# Nanobody design against a Bacillaceae TetR family protein

The target was a bacterial regulatory protein of the TetR family, from Bacillaceae.

Target sequence: MSKKETIIQAAMKLFAQKGYHATSMQEIAEQSGMAKGSIYNYFKSKEEIALSIFRYHYEMLFQKLEQVTTDDTLSAREKFEKQLMLQIEEFVRRKELVGMHMGEQAAKINEEVHQLVFRIRAQTINWYRKAIIDIYGENVRPFALDCATMVNGMMKEYMFYMAIEKKRIALRCARTVYVAAARCDCGKFYYKRCSAFNR

Starting nanobody sequence: QVQLQESGGGLVQPGGSLRLSCAASGSIDDIFLMGWYRQAPGKQREQVATIDIAGSTFYADSVKGRFTISRDNAKNTVYLQMNSLKPEDTAVYYCNAEELTGRFGYEESWGQGTQVTVSS

A model of the two together, with the target as the first chain:
Amino acid sequence: MSKKETIIQAAMKLFAQKGYHATSMQEIAEQSGMAKGSIYNYFKSKEEIALSIFRYHYEMLFQKLEQVTTDDTLSAREKFEKQLMLQIEEFVRRKELVGMHMGEQAAKINEEVHQLVFRIRAQTINWYRKAIIDIYGENVRPFALDCATMVNGMMKEYMFYMAIEKKRIALRCARTVYVAAARCDCGKFYYKRCSAFNR
Amino acid sequence: QVQLQESGGGLVQPGGSLRLSCAASGSIDDIFLMGWYRQAPGKQREQVATIDIAGSTFYADSVKGRFTISRDNAKNTVYLQMNSLKPEDTAVYYCNAEELTGRFGYEESWGQGTQVTVSS
């Protein structure tokens, strides 16, 4: 394990135990088994460590999602359902471990974190869009972005309930909700030819 | 692979305007993000503005309120409207596209760059 990885793991443990704001660079150095001055050879600030933690978690999530994509025993619908469940599970685990909030608070840490969050959102929306097309076929393509946006909204709400409100929501129920919403909205769009997005 | 063609750079006085264009061709269906980066001599390349497939935009703090990115999906072209130009905006401007490889990987494609010079 590299020195950088050791520092990241130590920071994740401390952030999960006592929170991001309550953790100091000195505490991270001590948890890493190194002098405070030495930690600055690898990271200039706690914000830089937070950026690395966000990159680490999203890279690991996307690797897990890609493994599901390669499972030829699953239909497009089954793949997407499993991937949505993984997304929720990884978000809940990540929240508990690092003690940080996603989204607006992370984006306000600094410009680099904001850029990362923006790119990951764009990547996620496009993933949802392509999955919806795989499930429902090319006829849904003009409306797939609207459907993806609705899936994103529902997923954010479920992640909020499971992580912040500490409610245990059955993942099977979350799966059912997204499927029902996508079917209903895509059917409507065939007849209206209406999209919120400029084509 | 995606090919990117920039145009619209040039010499302009401080306070002036330029409009950059970047046309994308090739395997463009997997592009999820396009944008502009710039590199001044002796500096690292920095992000200027990006736009996703839904039209959501992100701007570097140094250009907010002065630059506007937009996208024409029919032409697969992004534009950077640069107003109130300052000498500090002098750089080579590069078009960038991020495309999916598989579902969750991505690759970047870069244009050759266009020079923007702001001088009195």

The site was a helical surface. Target Phe118, Arg119 and Ala122 lay near its middle, flanked by a patch around Phe62 and Trp127 and a basic region containing Arg129, Lys130 and Arg141. All three nanobody binding loops, CDR1 to CDR3, engaged the site. Numbering is sequential along each chain and follows no antibody scheme.

All structures and binding changes were computed, and none was checked by experiment. Each round made replacements in the working design, meaning the best so far, and was compared with it.

## 1. p.Asp29Tyr

Predicted binding was weaker with p.Asp29Tyr in CDR1. The aspartate had formed a salt bridge with target Arg141, whereas tyrosine found no lasting partner, and binder Ile53 also lost contact with target Asn126. A negative charge probably suited this basic region better than a neutral ring.

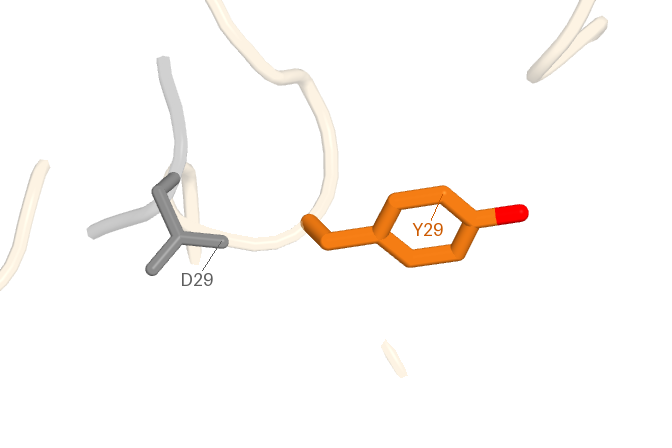
The p.Asp29Tyr site, with the old binder overlaid on the new pose, the old side chain gray and the new one orange; target residues, blue in close-ups, are too distant to appear. Dashes in these pictures mark polar contacts in a single prediction; the description keeps to bonds found in a majority of the models.

## 2. p.Glu98Phe

The CDR3 replacement p.Glu98Phe strengthened predicted binding and entered the working design. Glutamate had only grazed target Arg119, while phenylalanine packed against it, and binder Leu33 gained contact with target Ala122. Arginine offers a hydrocarbon stalk and a flat head as well as a charge, so the ring may have used surface that glutamate left uncovered.

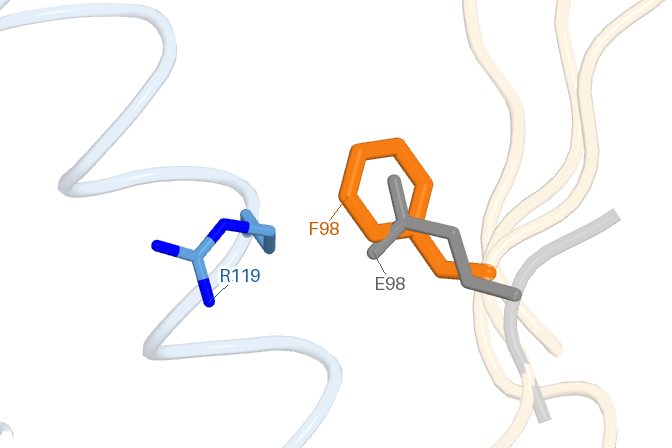
The p.Glu98Phe replacement beside target Arg119.

## 3. p.Arg103Lys

With p.Arg103Lys in CDR3, predicted binding was about the same, and arginine stayed. Lysine kept the salt bridge to target Asp134 and traded a backbone hydrogen bond to target Glu66 for packing against Thr69. Conserving the positive charge plausibly made the exchange easy to accommodate.

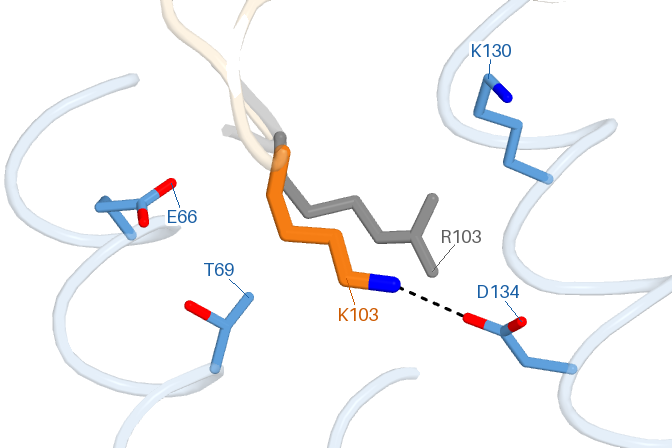
The p.Arg103Lys replacement with target Glu66, Thr69, Lys130 and Asp134.

## 4. p.Ala54Leu

In CDR2, p.Ala54Leu weakened predicted binding. Leucine retained alanine's contacts with target Leu145 and Phe197 and added Ile125. Elsewhere, binder Asp52 met target Phe118, while binder Leu33 left target Ala122. Although leucine matched its hydrophobic neighbours chemically, its bulk may have disturbed the surrounding fit.

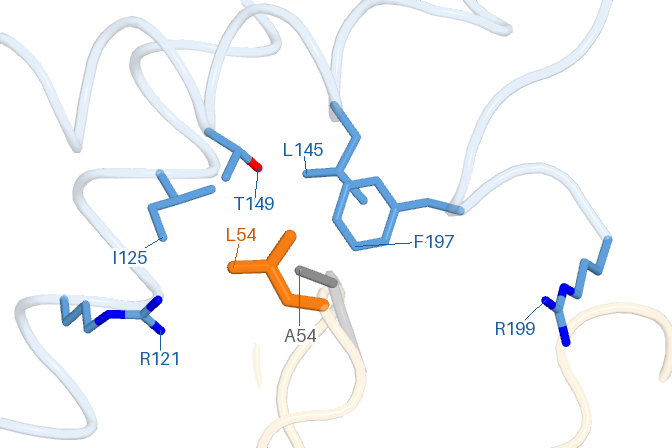
The p.Ala54Leu replacement among target residues including Ile125, Leu145 and Phe197.

## 5. p.Phe98Met

Predicted binding hardly changed with p.Phe98Met, and the working design kept phenylalanine. Methionine also lay against target Arg119, suggesting that a flexible nonpolar chain could stand in for the ring. Binder Asp29 lost its salt bridge to target Arg129, and binder Leu33 its contact with target Ala122, at no evident cost.

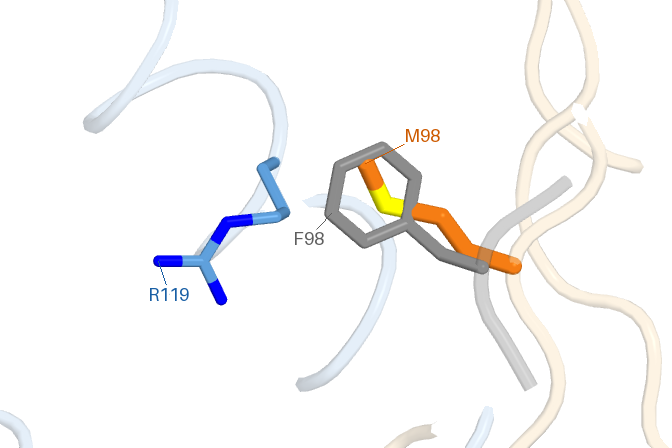
The p.Phe98Met replacement beside target Arg119.

## 6. p.Leu33Phe/p.Arg103His

Together, p.Leu33Phe/p.Arg103His gave weaker predicted binding. In CDR1, leucine had covered target Phe118, Arg119 and Ala122, whereas phenylalanine met Gln115 and Phe118. Histidine touched target Lys130 and hydrogen-bonded to Asp134, replacing arginine's salt bridge there. The binder shifted, and its Asp29 lost bonds to target Arg129 and Lys130. The larger ring may have forced the move, but the two replacements could not be judged separately.

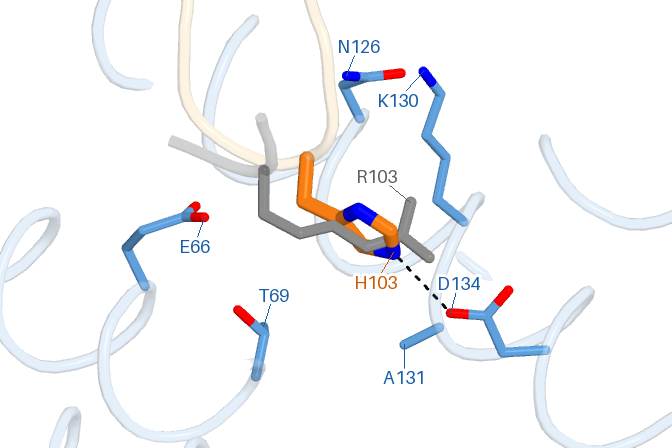
The p.Arg103His replacement with nearby target residues, including Glu66, Lys130 and Asp134.

## 7. p.Ala54Val/p.Phe104Arg

The pair p.Ala54Val/p.Phe104Arg left predicted binding roughly level and was not kept. Valine held on to target Leu145 but lost Phe197. In CDR3, phenylalanine had nestled against target Phe62, Leu65, Glu66, Gln83 and Trp127, while arginine made only glancing contacts. Binder Leu100 newly reached target Phe62 and Trp127, which may explain why losing such a well-packed ring cost so little.

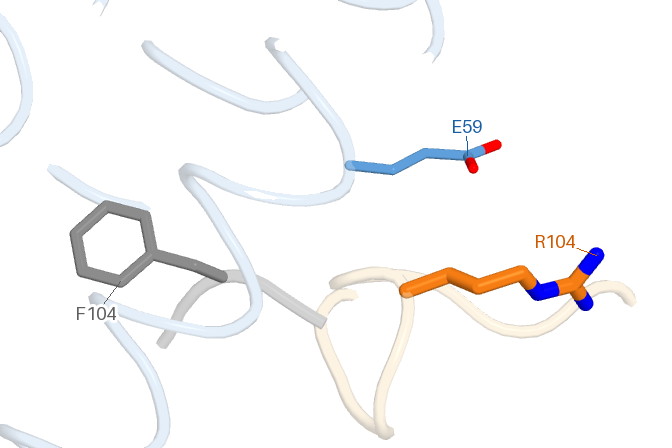
The p.Phe104Arg replacement near target Glu59, with the old binder overlaid on the new pose.

## 8. p.Thr57Ile/p.Tyr106Lys

Predicted binding was much weaker after p.Thr57Ile/p.Tyr106Lys. In CDR2, threonine and isoleucine both merely brushed target Phe118. In CDR3, tyrosine had rested against target Arg119, whereas lysine only skimmed Gln123. Exchanging aromatic packing for a positive charge near an arginine seemed the likelier cause, although the pair did not isolate it.

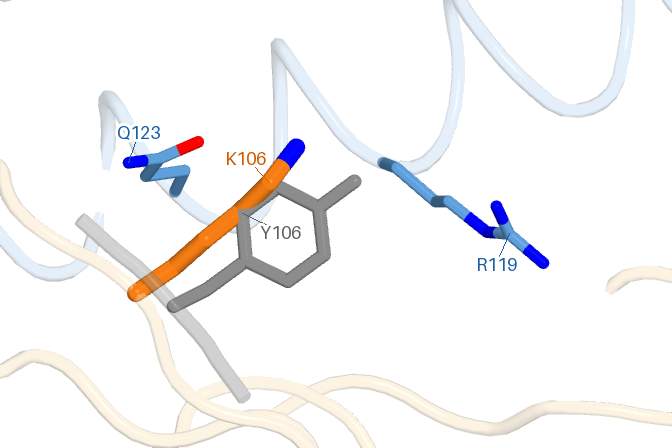
The p.Tyr106Lys replacement with target Arg119 and Gln123.

## 9. p.Leu33Asn/p.Gly55Ile

Combining p.Leu33Asn/p.Gly55Ile greatly weakened predicted binding. Polar asparagine gave up leucine's packing against target Phe118, Arg119 and Ala122, keeping only a faint touch on Phe118. Neither residue at CDR2 position 55 made a stable target contact, though replacing glycine can strain a loop. The binder moved, and its Asp29 lost salt bridges to target Arg129, Lys130 and Arg141. Either replacement could have contributed.

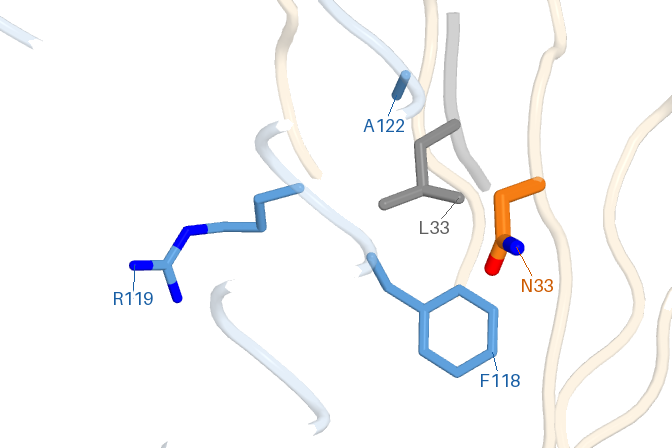
The p.Leu33Asn replacement with target Phe118, Arg119 and Ala122.

## 10. p.Phe32Ser/p.Leu33Ile

The CDR1 pair p.Phe32Ser/p.Leu33Ile made little difference to predicted binding and was set aside. Serine lost the ring's contacts with target Arg119, Ala122, Gln123 and Asn126, while isoleucine preserved leucine's contacts. As the binder repositioned, its Asp29 lost salt bridges to target Lys130 and Arg141. New interactions may have compensated: binder Asn96 hydrogen-bonded to target Arg119, and binder Phe98 and Leu100 reached target Gln123 and Ala122, respectively.

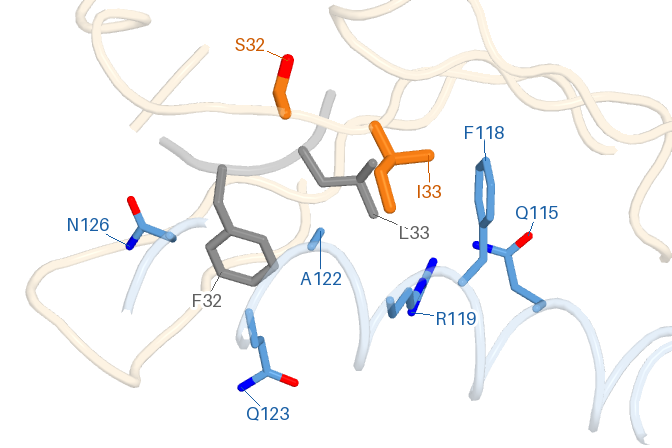
The p.Phe32Ser/p.Leu33Ile pair with target Gln115, Phe118, Arg119, Ala122, Gln123 and Asn126.

## 11. p.Phe32Glu

On its own, p.Phe32Glu made predicted binding far weaker. Of the ring's partners, glutamate retained only target Ala122. The pose changed, with binder Asp29 losing its bonds to target Arg129 and Lys130 as binder Asp30 paired with that arginine. Since serine had been tolerated alongside Ile33, the penalty may have come partly from placing another negative charge in an already acidic loop.

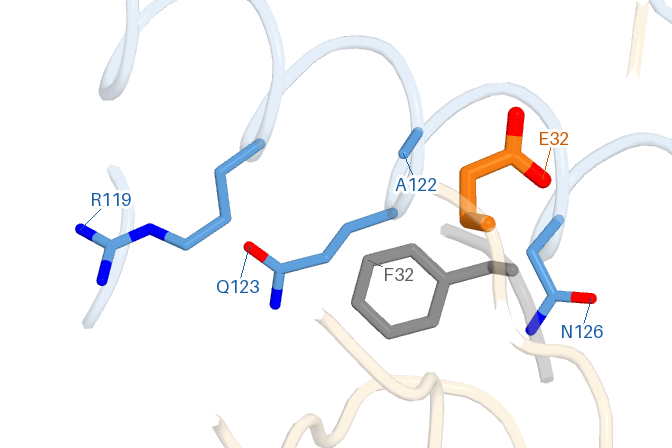
The p.Phe32Glu replacement with target Arg119, Ala122, Gln123 and Asn126.

## 12. p.Phe58Leu/p.Leu100Phe

Predicted binding was stronger with p.Phe58Leu/p.Leu100Phe, and both joined the working design. In CDR2, Leu58 met target His114, Gln115 and Phe118, just as phenylalanine had. In CDR3, Phe100 lay against target Lys130, as leucine had, while binder Leu33 lost target Ala122. A ring might cover the lysine's hydrocarbon chain more fully, but the contacts did not explain the gain.

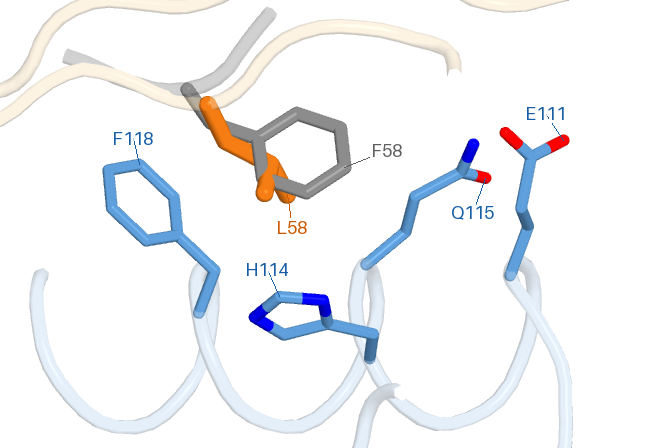
The p.Phe58Leu replacement with target Glu111, His114, Gln115 and Phe118.

## 13. p.Leu58Phe/p.Arg103Lys

After p.Leu58Phe/p.Arg103Lys, predicted binding was essentially unchanged, so the working design stood. The restored phenylalanine kept target His114, Gln115 and Phe118 as partners, and lysine only grazed target Glu66, where arginine had packed. Tolerance of this reversal pointed indirectly to binder Phe100 as the source of the previous gain.

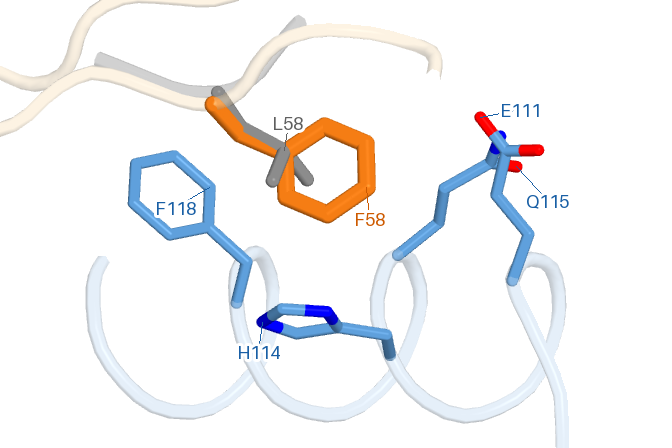
The p.Leu58Phe replacement with target Glu111, His114, Gln115 and Phe118.

## 14. p.Phe98Glu/p.Arg103Lys

The combination p.Phe98Glu/p.Arg103Lys roughly matched the working design in predicted binding and was not adopted. Lysine preserved contact with target Glu66. Glutamate now packed against target Arg119 as phenylalanine did, having scarcely reached it in the starting design. The ring's advantage in round 2 therefore appeared to depend on the surrounding binder residues.

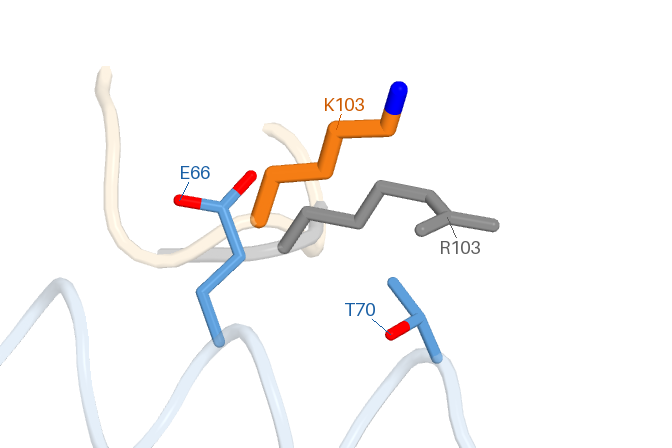
The p.Arg103Lys replacement with target Glu66 and Thr70.

## 15. p.Ser56Lys/p.Leu58Phe

In CDR2, p.Ser56Lys/p.Leu58Phe produced much weaker predicted binding. Lysine touched target Phe118 as serine had, but binder residue 58 kept only target His114. The binder shifted, separating its Phe32 from target Gln123 and Asn126 and its Leu33 from target Arg119. Because binder Phe58 had been tolerated in round 13, the lysine was the likelier cause, perhaps through its length or its charge near target Arg121.

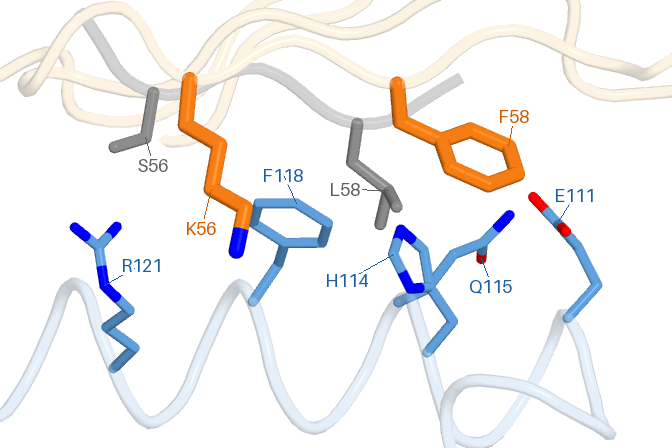
The p.Ser56Lys/p.Leu58Phe pair with target Glu111, His114, Gln115, Phe118 and Arg121.

## 16. p.Arg103Lys

Tested alone in this working design, p.Arg103Lys left predicted binding about where it was, and arginine remained. Both side chains packed against target Glu66. As in round 3, the two long, basic residues appeared interchangeable.

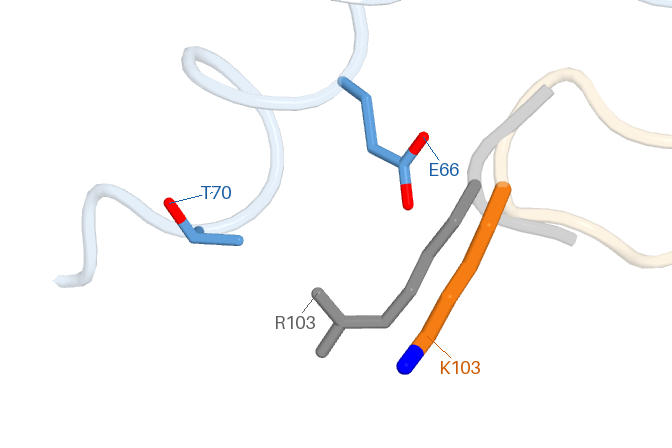
The p.Arg103Lys replacement beside target Glu66 and Thr70.

## 17. p.Thr57Arg

Predicted binding held steady with p.Thr57Arg, which was not carried forward. Arginine, like threonine, scarcely reached target Phe118. Tolerance of so different a side chain supported the reading that p.Tyr106Lys drove the loss in round 8, without excluding an effect specific to isoleucine.

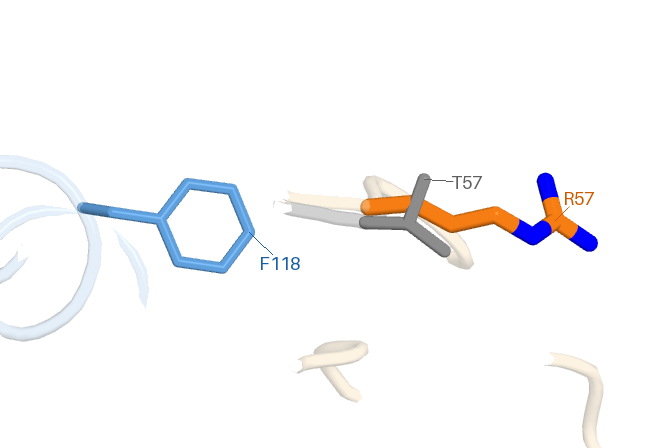
The p.Thr57Arg replacement near target Phe118.

## 18. p.Leu33Thr

The replacement p.Leu33Thr led to weaker predicted binding. Threonine kept target Phe118 but lost Arg119, which also parted from binder Tyr106. New packing by binder Thr50, Asp52 and Phe100 did not make up the difference. Threonine was probably too short and polar: of the residues tried here, only leucine and isoleucine spanned both target side chains.

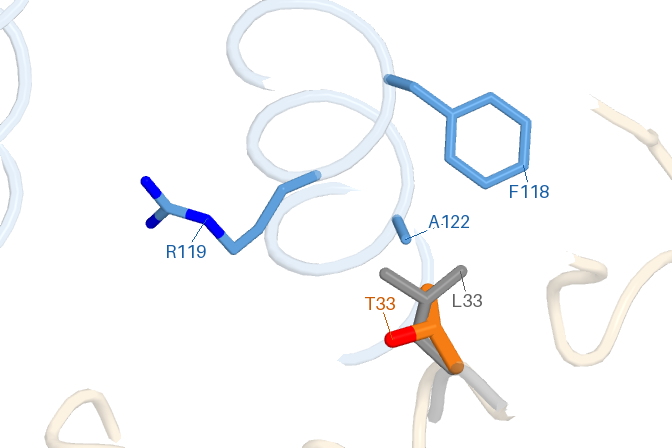
The p.Leu33Thr replacement with target Phe118, Arg119 and Ala122.

## The final design

The best design came from round 12 and carried p.Phe58Leu/p.Glu98Phe/p.Leu100Phe. Its predicted binding was stronger than the starting nanobody's, and its interface was modelled with moderate confidence.

Final sequence: QVQLQESGGGLVQPGGSLRLSCAASGSIDDIFLMGWYRQAPGKQREQVATIDIAGSTLYADSVKGRFTISRDNAKNTVYLQMNSLKPEDTAVYYCNAFEFTGRFGYEESWGQGTQVTVSS

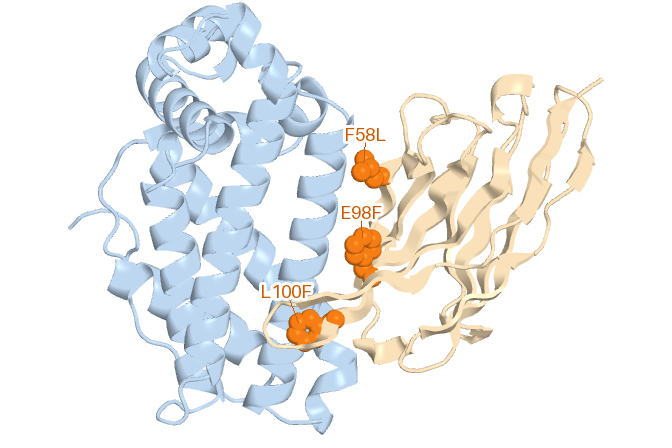
The whole final complex, with the target pale blue, the binder pale orange and side chains differing from the start as orange spheres.

## What this target wants from a binder

The predictions favored nonpolar packing over target Phe118 and Arg119. Binder position 33 did best with leucine, or with isoleucine alongside Ser32, and Tyr106 appeared worth preserving. Phenylalanine or methionine suited binder position 98, although glutamate was tolerated in a later background. Leucine and phenylalanine both served at position 58.

Toward the basic region, the predictions favored an acidic binder Asp29 and, on indirect evidence, an aromatic Phe100 against target Lys130. Binder Phe32 and Phe104 made broad contacts, yet each could be replaced in a paired change where other contacts formed. Binder position 103 accepted arginine or lysine, and position 57 threonine or arginine.

The binder changes that the predictions disfavored were tyrosine at 29, glutamate at 32, threonine at 33 and bulky leucine at 54. Paired replacements also argued, less directly, for avoiding phenylalanine or asparagine at 33, isoleucine at 55, and lysine at 56 or 106, near the target's own arginines.